Side-chain substitutions in a minibinder against a PadR regulator

The surface covered by this binder ran across neighbouring helices, a loop bearing an aspartate and a pair of strands joined by a proline-containing loop. It belonged to a bacterial transcription regulator PadR N-terminal domain-containing protein, and it presented tyrosines flanked by both acidic and basic side chains.

Target sequence: MMNAIDDVLEDAMNIQYKKGVLELCVLALLHQRDRYGYEVSELLSKTIELADGTVYPILRKLKTDGLVTTYLCEESGGPPRKYYSLTDLGRKTYAEDRADYLNFAKNIESILEETSK

Starting binder, a helical protein of 76 residues: MEGVTEEEYELFEESYYKALFIFAEYSSEKEIKRALRAFHRRVMKRNGLSREELEEILKKARVYYNAPKELLEIPN

A model of the two together, with the target as the first chain:
């Protein structure tokens, strides 16, 4: 029988684990090109189930950390779009974090395959 | 001063594009209203906002950015 404390601890651990990977995914999408906030949310939602508004705190953190800058672009018939653009530091961070993640994931997959007998 | 804060802009951007996708995804007025109500309820809960507070934020941003009214109305 699960209790509420165990559920809360598991949820917190899952959220924190996913946050690190989500930040990498956001950097990857911005590495392809500048994007506005809702666009990032929609692209991630095609692959990963996200709660509404989850991407905006991530984008704010990336800006605070100096990994992105923003600019406004006027749009016909809608709000101006706030675009996020990788800084030089953002591009370096993405390259390093991507390499670290892919190597870690490869090693984990090797362990999981060996223990699946 | 501008009068639209960053948080108000983000709520507006999210609400505007979510409505666009809802209108594009569903063909019936009933389904559209259901989806909009569900979305706005989540936004209010996430931000600790009353319906009136959310309506005022969206109205302020709509007027400020000259955006269409119909995409930003909260269904009853």
């Amino acid at each position: 029988m699960m209790n509420a404390i165990d559920d809360v601890l598991e949820d917190a651990m899952n959220i924190q684990y996913k946050k690190g990977v989500l930040e990498l995914c956001v950097l990857a999408l911005l590495h392809q090109r500048d994007r506005y906030g809702y666009e990032v949310s929609e692209l991630l939602s095609k692959t990963i189930e996200l709660a509404d508004g989850t991407v905006y705190p991530i984008l704010r953190k990336l800006k605070t950390d100096g990994l992105v800058t923003t600019y406004l672009c006027e749009e016909s018939g809608g709000p101006p779009r706030k675009y996020y653009s990788l800084t030089d530091l953002g591009r370096k961070t993405y390259a390093e974090d991507r390499a670290d993640y892919l190597n870690f994931a490869k090693n984990i997959e090797s362990i999981l395959e060996e223990t699946s007998k | 001063m501008e009068g639209v804060t960053e948080e108000e802009y983000e709520l507006f951007e999210e609400s505007y594009y979510k409505a666009l996708f809802i209108f594009a995804e569903y063909s019936s007025e009933k389904e559209i209203k259901r989806a909009l109500r569900a979305f706005h309820r989540r936004v209010m809960k996430r931000n600790g906002l009353s319906r009136e507070e959310l309506e005022e934020i969206l109205k302020k941003a709509r007027v400020y950015y000259n955006a269409p009214k119909e995409l930003l109305e909260i269904p009853n």

All structures and outcomes here were predicted by a model, and none was tested experimentally. The binder's first helix lay along the site, its second met target Asp52, and its third rested against target Pro79 and Pro80. Each design was made from, and compared with, the parent sequence, meaning the best sequence up to that point.

The first design combined Glu14Arg with Phe39Pro and was far less likely to bind, by the model. Binder Glu14 had lain against target Tyr56, and Phe39 against target Asp52. The variant could not be placed reliably, so its contacts were unknown. Proline may have disrupted the second helix, but its effect could not be separated from that of the arginine.

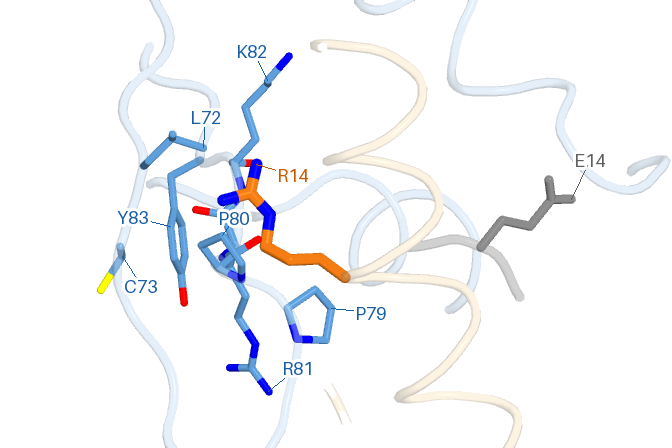
Glu14Arg overlaid on the parent's pose with target Pro80, Arg81 and Lys82, showing the old side chain in gray, the new one in orange and target residues in blue. These views use one predicted model apiece and draw its polar contacts as dashes; only those that persist from model to model count as bonds in the text.

With Lys18Leu and Phe39Asn, computed binding went down sharply, and no dependable complex emerged. In the parent, both binder residues had engaged target Asp52, Lys18 through a salt bridge and Phe39 through packing. Stripping a countercharge and an aromatic neighbour from the same aspartate was a plausible cause.

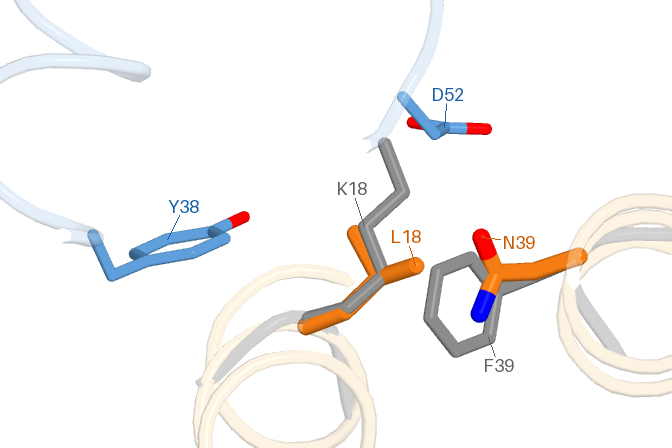
Lys18Leu and Phe39Asn overlaid on the parent's pose, with target Tyr38 and Asp52.

Glu14Leu, in the first helix, was predicted to improve binding. The glutamate had hydrogen-bonded to the backbone of target Gly53, but it had also held a negative charge close to target Asp52. Leucine instead packed against target Tyr38, Asp52 and Tyr56. Less repulsion and broader packing apparently outweighed the loss of that hydrogen bond and of another from binder Arg46 to the Asp52 backbone. Leu14 entered the parent sequence.

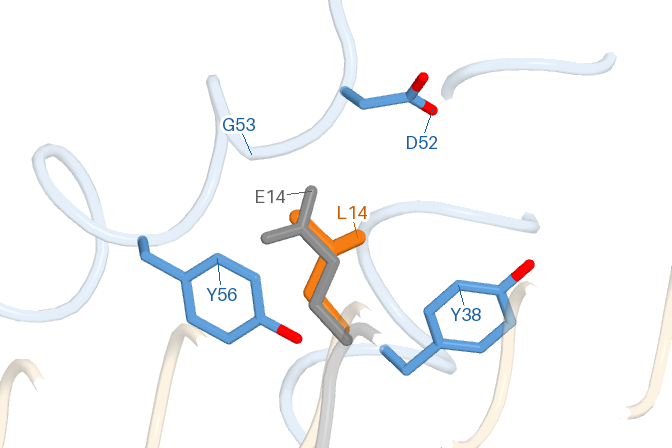
Glu14Leu among target Tyr38, Asp52, Gly53 and Tyr56.

Leu14Lys together with Phe21Leu was far inferior by the score. Binder Leu14 had nestled against the target's tyrosines, whereas Phe21 had only grazed target Tyr38 and Glu42. The variant had no trustworthy placement. A charged amine probably suited the aromatic surroundings of position 14 poorly, although Phe21Leu may have contributed.

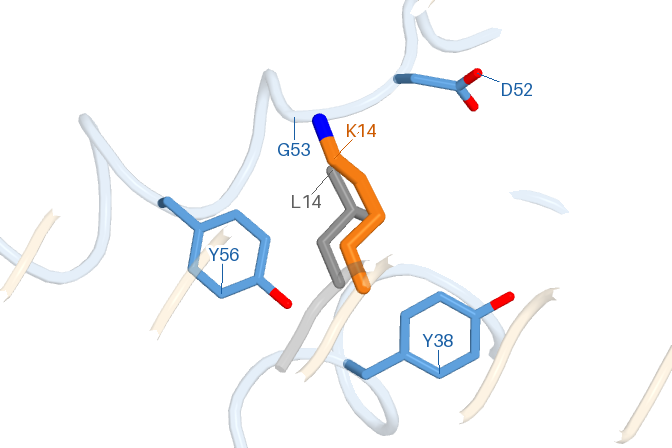
Leu14Lys with target Tyr38, Asp52, Gly53 and Tyr56.

The pairing of Glu10Asp and Phe21Asp was predicted to stabilize the complex greatly. The shorter binder Asp10 kept the contact with target Tyr56 and the salt bridge to Arg60, and added a bridge to target Lys82. Farther along the first helix, Asp21 packed and hydrogen-bonded with target Tyr38, despite the like charge of target Glu42 nearby. Either substitution could have supplied the gain, and both were carried forward.

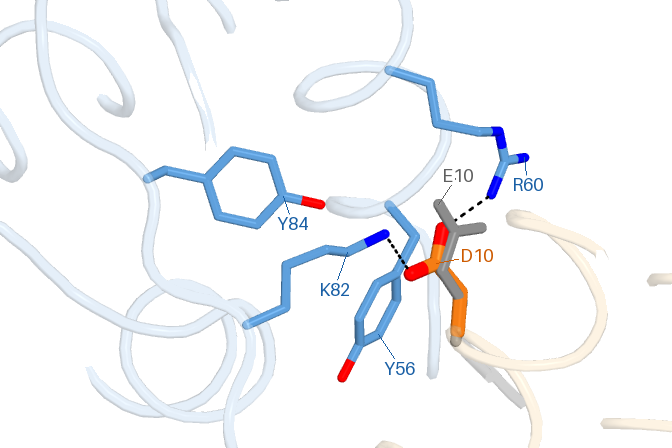
Glu10Asp with target Tyr56, Arg60, Lys82 and Tyr84.

A design bearing Glu6Tyr and Tyr9Asp was predicted to impair binding severely. Binder Glu6 had formed salt bridges with target Lys63 and Lys82, and tyrosine found no lasting partner in its place. Asp9 did pair with Lys82, but gave up the packing of Tyr9 and its hydrogen bonds to the backbone of target Pro80 and Lys82. The new bridge seemed a poor exchange for these losses.

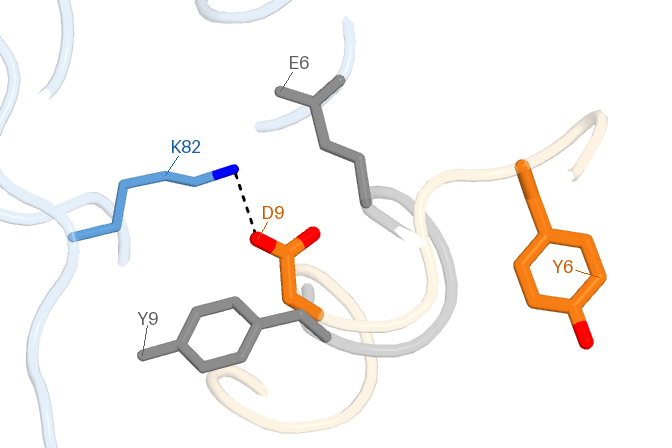
Glu6Tyr and Tyr9Asp near target Lys82, with the parent overlaid on the new pose.

Tyr65Arg, in the third helix, made computed binding go down. The tyrosine had rested on target Pro80, and arginine touched Pro79 as well. In the first helix, however, binder Tyr9 lost its hydrogen bond to the backbone of target Lys82, while Glu13 gained such a bond but stopped packing against target Tyr56. The cost may therefore have arisen away from the substitution itself.

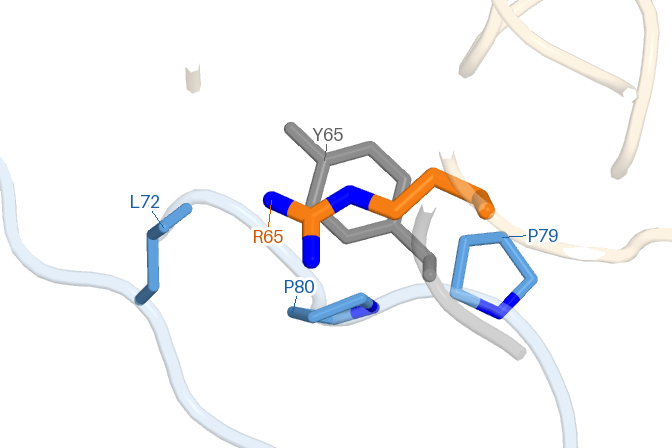
Tyr65Arg with target Leu72, Pro79 and Pro80.

Asp21Lys left computed binding essentially unchanged. Lysine turned the repulsion from target Glu42 into a salt bridge, but surrendered the aspartate's hydrogen bond and packing with target Tyr38. These effects appeared to cancel, and the parent sequence kept Asp21.

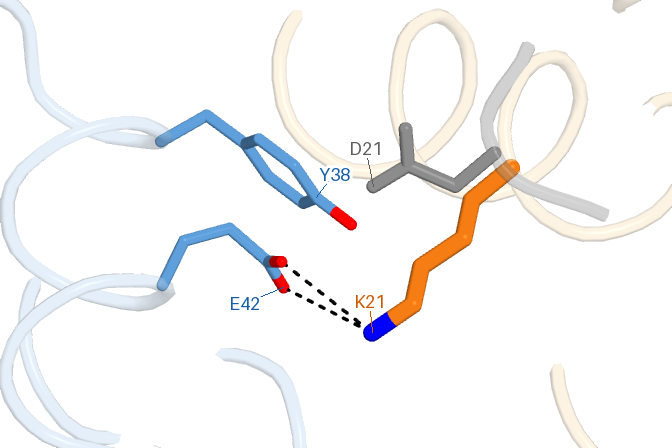
Asp21Lys beside target Tyr38 and Glu42.

Tyr9Arg and Glu13Lys gave a design far less likely to bind, by the model, which found no convincing arrangement for it. Binder Tyr9 had held the target backbone at Pro80 and Lys82, and Glu13 had hydrogen-bonded to target Tyr56 and the backbone of Tyr38. Lysine lacked glutamate's ability to accept hydrogen bonds, and added positive charge near target Arg81 and Lys82 was probably unwelcome too.

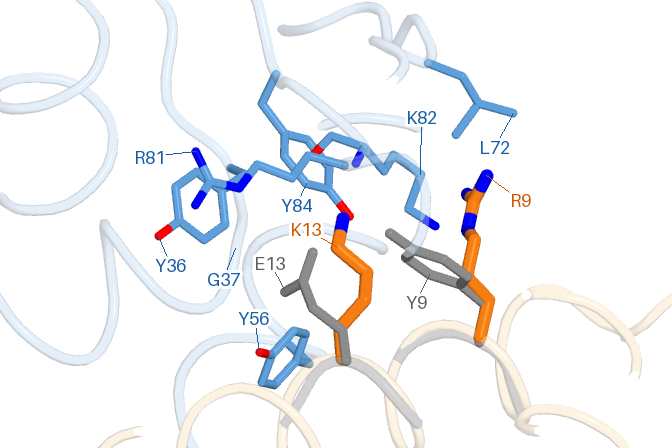
Tyr9Arg and Glu13Lys overlaid on the parent's pose, with target Gly37, Tyr56, Arg81 and Lys82.

Met1Val with Glu7Ser was inferior by the score. At the binder's amino terminus, Met1 had reached target Leu72 and Lys82, whereas valine made no persistent contact. Binder Glu7 had leaned on target Arg60, which serine scarcely reached. Both replacements may simply have been too short, though their separate costs were unknown.

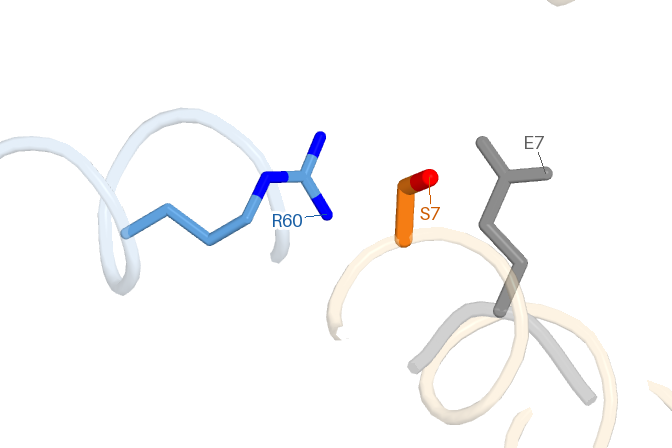
Glu7Ser beside target Arg60.

After Phe23Arg, predicted binding stayed about level. Neither side chain at this first-helix position made a sustained contact with the target, which probably explained why so large a chemical change mattered so little. It was not retained.

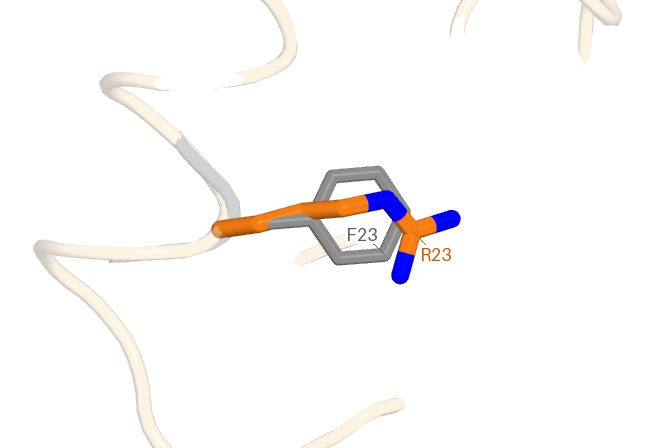
Phe23Arg, with no target residue near enough to be drawn.

Lys18Asn and Asp21Leu were together predicted to destabilize the complex markedly. Binder Asn18 hydrogen-bonded and packed with target Tyr38, in place of the lysine's salt bridge to target Asp52. Leu21 still touched Tyr38 but could not hydrogen-bond to it. Since Asp21Lys had shed that bond without penalty, suspicion fell on the missing salt bridge, although Lys18Asn was not tested alone.

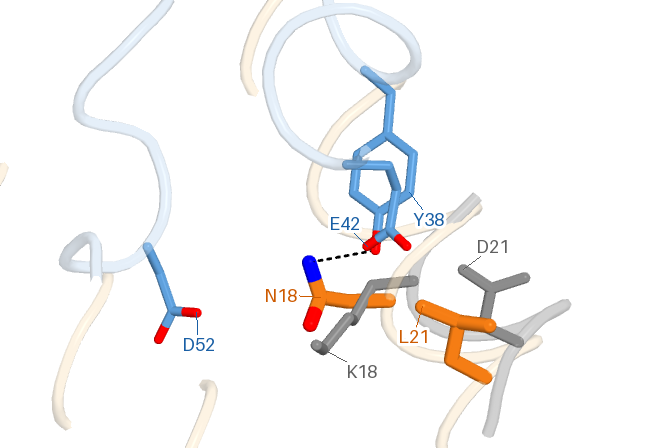
Lys18Asn and Asp21Leu with target Tyr38, Glu42 and Asp52.

The second-helix substitution Arg42Lys was about as likely to bind as the parent, by the model. Arginine had formed a salt bridge with target Asp52, and lysine had no regular target partner. That bridge seemed dispensable, perhaps because binder Lys18 already paired with the same aspartate. The parent sequence stayed as it was.

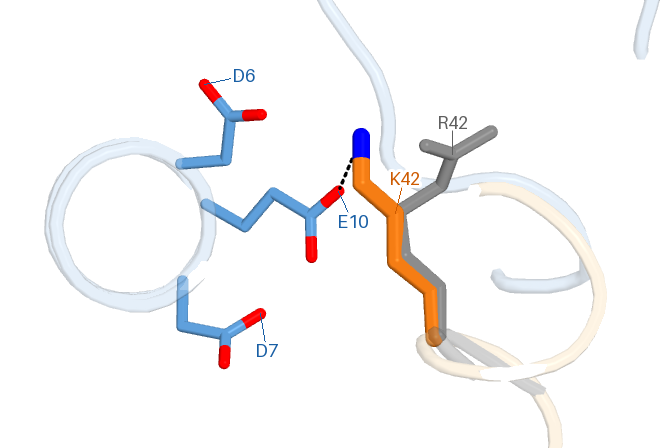
Arg42Lys with target Asp6, Asp7 and Glu10, the parent being overlaid on the new pose.

When Glu7His was combined with Phe39Trp, computed binding fell steeply. Histidine only brushed target Arg60, where glutamate had packed. Tryptophan kept the phenylalanine's contact with target Asp52, but binder Leu14 lost its own, and binder Glu13 no longer packed against target Tyr56. The larger ring may have nudged the first helix aside, though the histidine could also have been responsible.

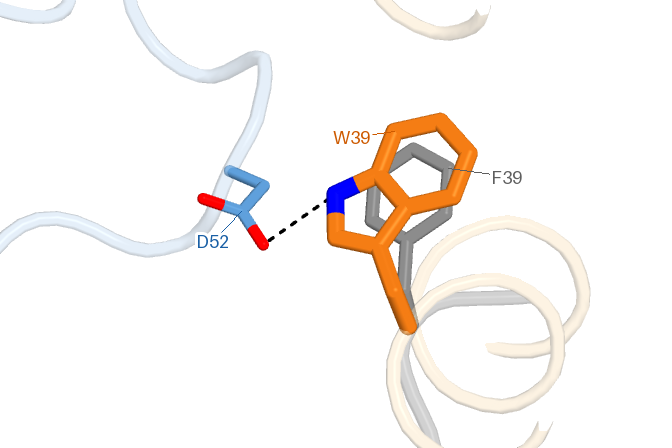
Phe39Trp beside target Asp52.

Glu13Gln alone was predicted to impair binding greatly. Glutamine preserved the hydrogen bonds to target Tyr56 and the backbone of Tyr38, but no longer packed against either residue. Because the two side chains were nearly the same size, the result pointed to charge: a carboxylate probably accepted stronger hydrogen bonds here and seated itself more closely than a neutral amide.

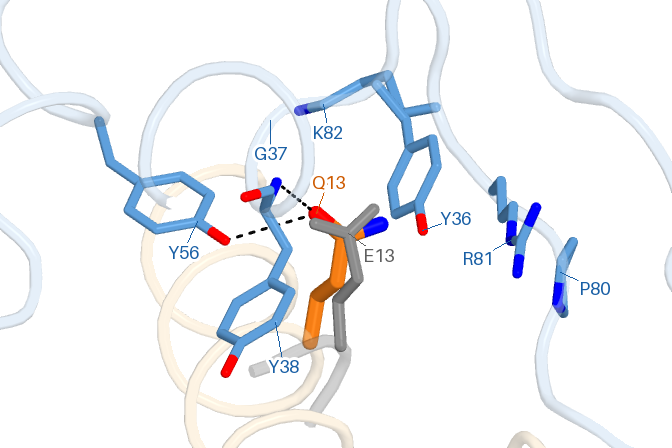
Glu13Gln among target Gly37, Tyr38, Tyr56, Arg81 and Lys82.

Asp21Lys, this time accompanied by Ser28Asp, was on a par with the parent by the score. Binder Lys21 again traded contacts with target Tyr38 for a salt bridge to Glu42, against which it also packed. Position 28, in a binder loop, stayed clear of the target with either side chain. Neither substitution was kept.

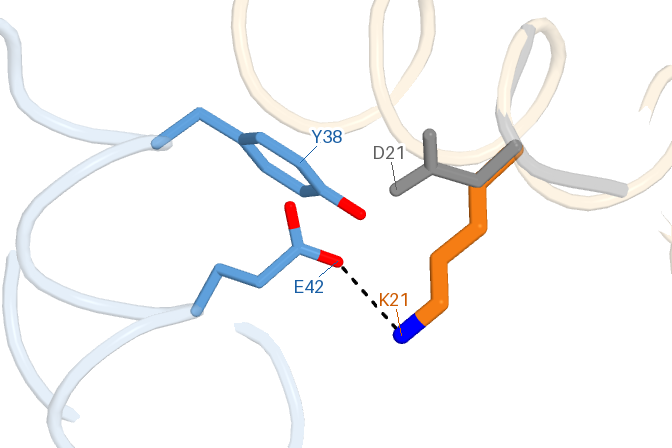
Asp21Lys with target Tyr38 and Glu42.

Glu13Asn made the design much less likely to bind, by the model. Asparagine retained the hydrogen bond to target Tyr56, but lost the bond to the backbone of target Tyr38 and the packing on both tyrosines. Read alongside Glu13Gln, this suggested that the position needed length to reach the backbone as well as a negative charge.

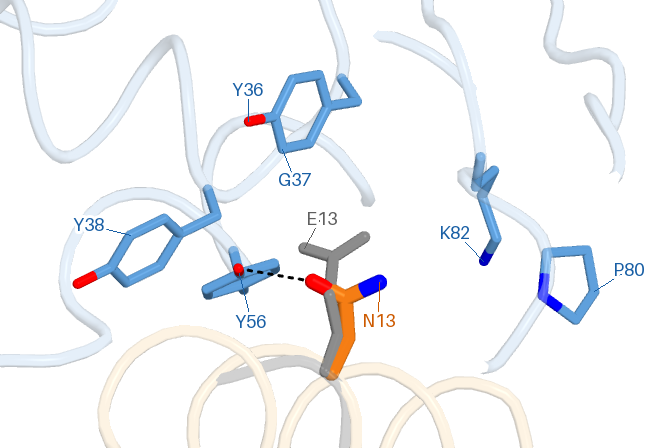
Glu13Asn among target Tyr36, Gly37, Tyr38 and Tyr56.

With Met1Leu and Phe12Met, computed binding went up. Binder Leu1 kept the contact with target Leu72 but not that with Lys82, and Met12 gave up the phenylalanine's packing on target Pro79. Binder Tyr64 gained a hydrogen bond to the backbone of target Pro80, while Tyr9, Tyr16 and Tyr65 lost contacts with the same loop. The contacts did not readily explain the gain. Both substitutions joined the parent sequence.

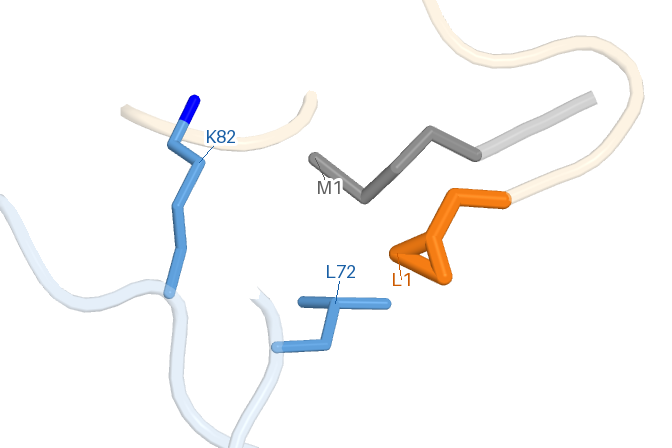
Met1Leu with target Leu72 and Lys82.

Asp10Trp with Glu13Ile was predicted to destabilize the complex severely, and no reliable binding geometry remained. Binder Asp10 had bridged target Arg60 and Lys82, while Glu13 had hydrogen-bonded to target Tyr56 and the backbone of Gly37 and Tyr38. The hydrophobic replacements presumably could not stand in for these carboxylates, and they were not adopted.

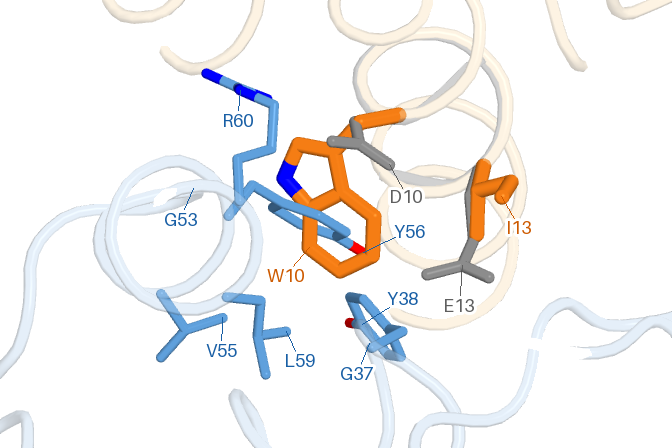
Asp10Trp and Glu13Ile overlaid on the parent's pose, with target Gly37, Tyr38, Tyr56 and Arg60.

The best design overall carried Met1Leu, Glu10Asp, Phe12Met, Glu14Leu and Phe21Asp. Its interface was modelled with confidence, and it was predicted to be far more likely to bind than the starting binder.

Final sequence: LEGVTEEEYDLMELSYYKALDIFAEYSSEKEIKRALRAFHRRVMKRNGLSREELEEILKKARVYYNAPKELLEIPN

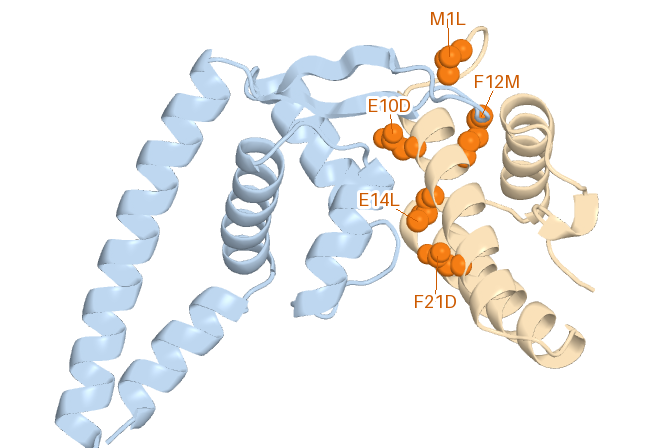
The whole final complex, with the target in pale blue, the binder in pale orange and side chains that differ from the start as orange spheres.

Taken together, the predictions favored a binder whose first helix matched each patch of the target in turn. The clearest preferences, each established by single substitutions, were for glutamate at binder position 13, against the backbone of target Gly37 and Tyr38, and for leucine at 14, against target Tyr38 and Tyr56. Paired substitutions suggested acids at binder positions 6 and 10 to face target Arg60, Lys63 and Lys82, tyrosine at 9 beside Lys82, and lysine at 18 with phenylalanine at 39 to meet target Asp52. Binder Tyr17 contacted target Tyr36, Tyr38 and Arg81 but was never varied. Binder position 21 accepted aspartate or lysine, and 23, 28 and 42 tolerated the changes tried.

The predictions disfavored any tested replacement of binder Glu13, even glutamine, along with a charged residue at 14 and arginine at 65. They also went against designs that removed the acids at 6, 7 or 10, or replaced Tyr9, Lys18 or Phe39, although those substitutions were only ever tried in pairs.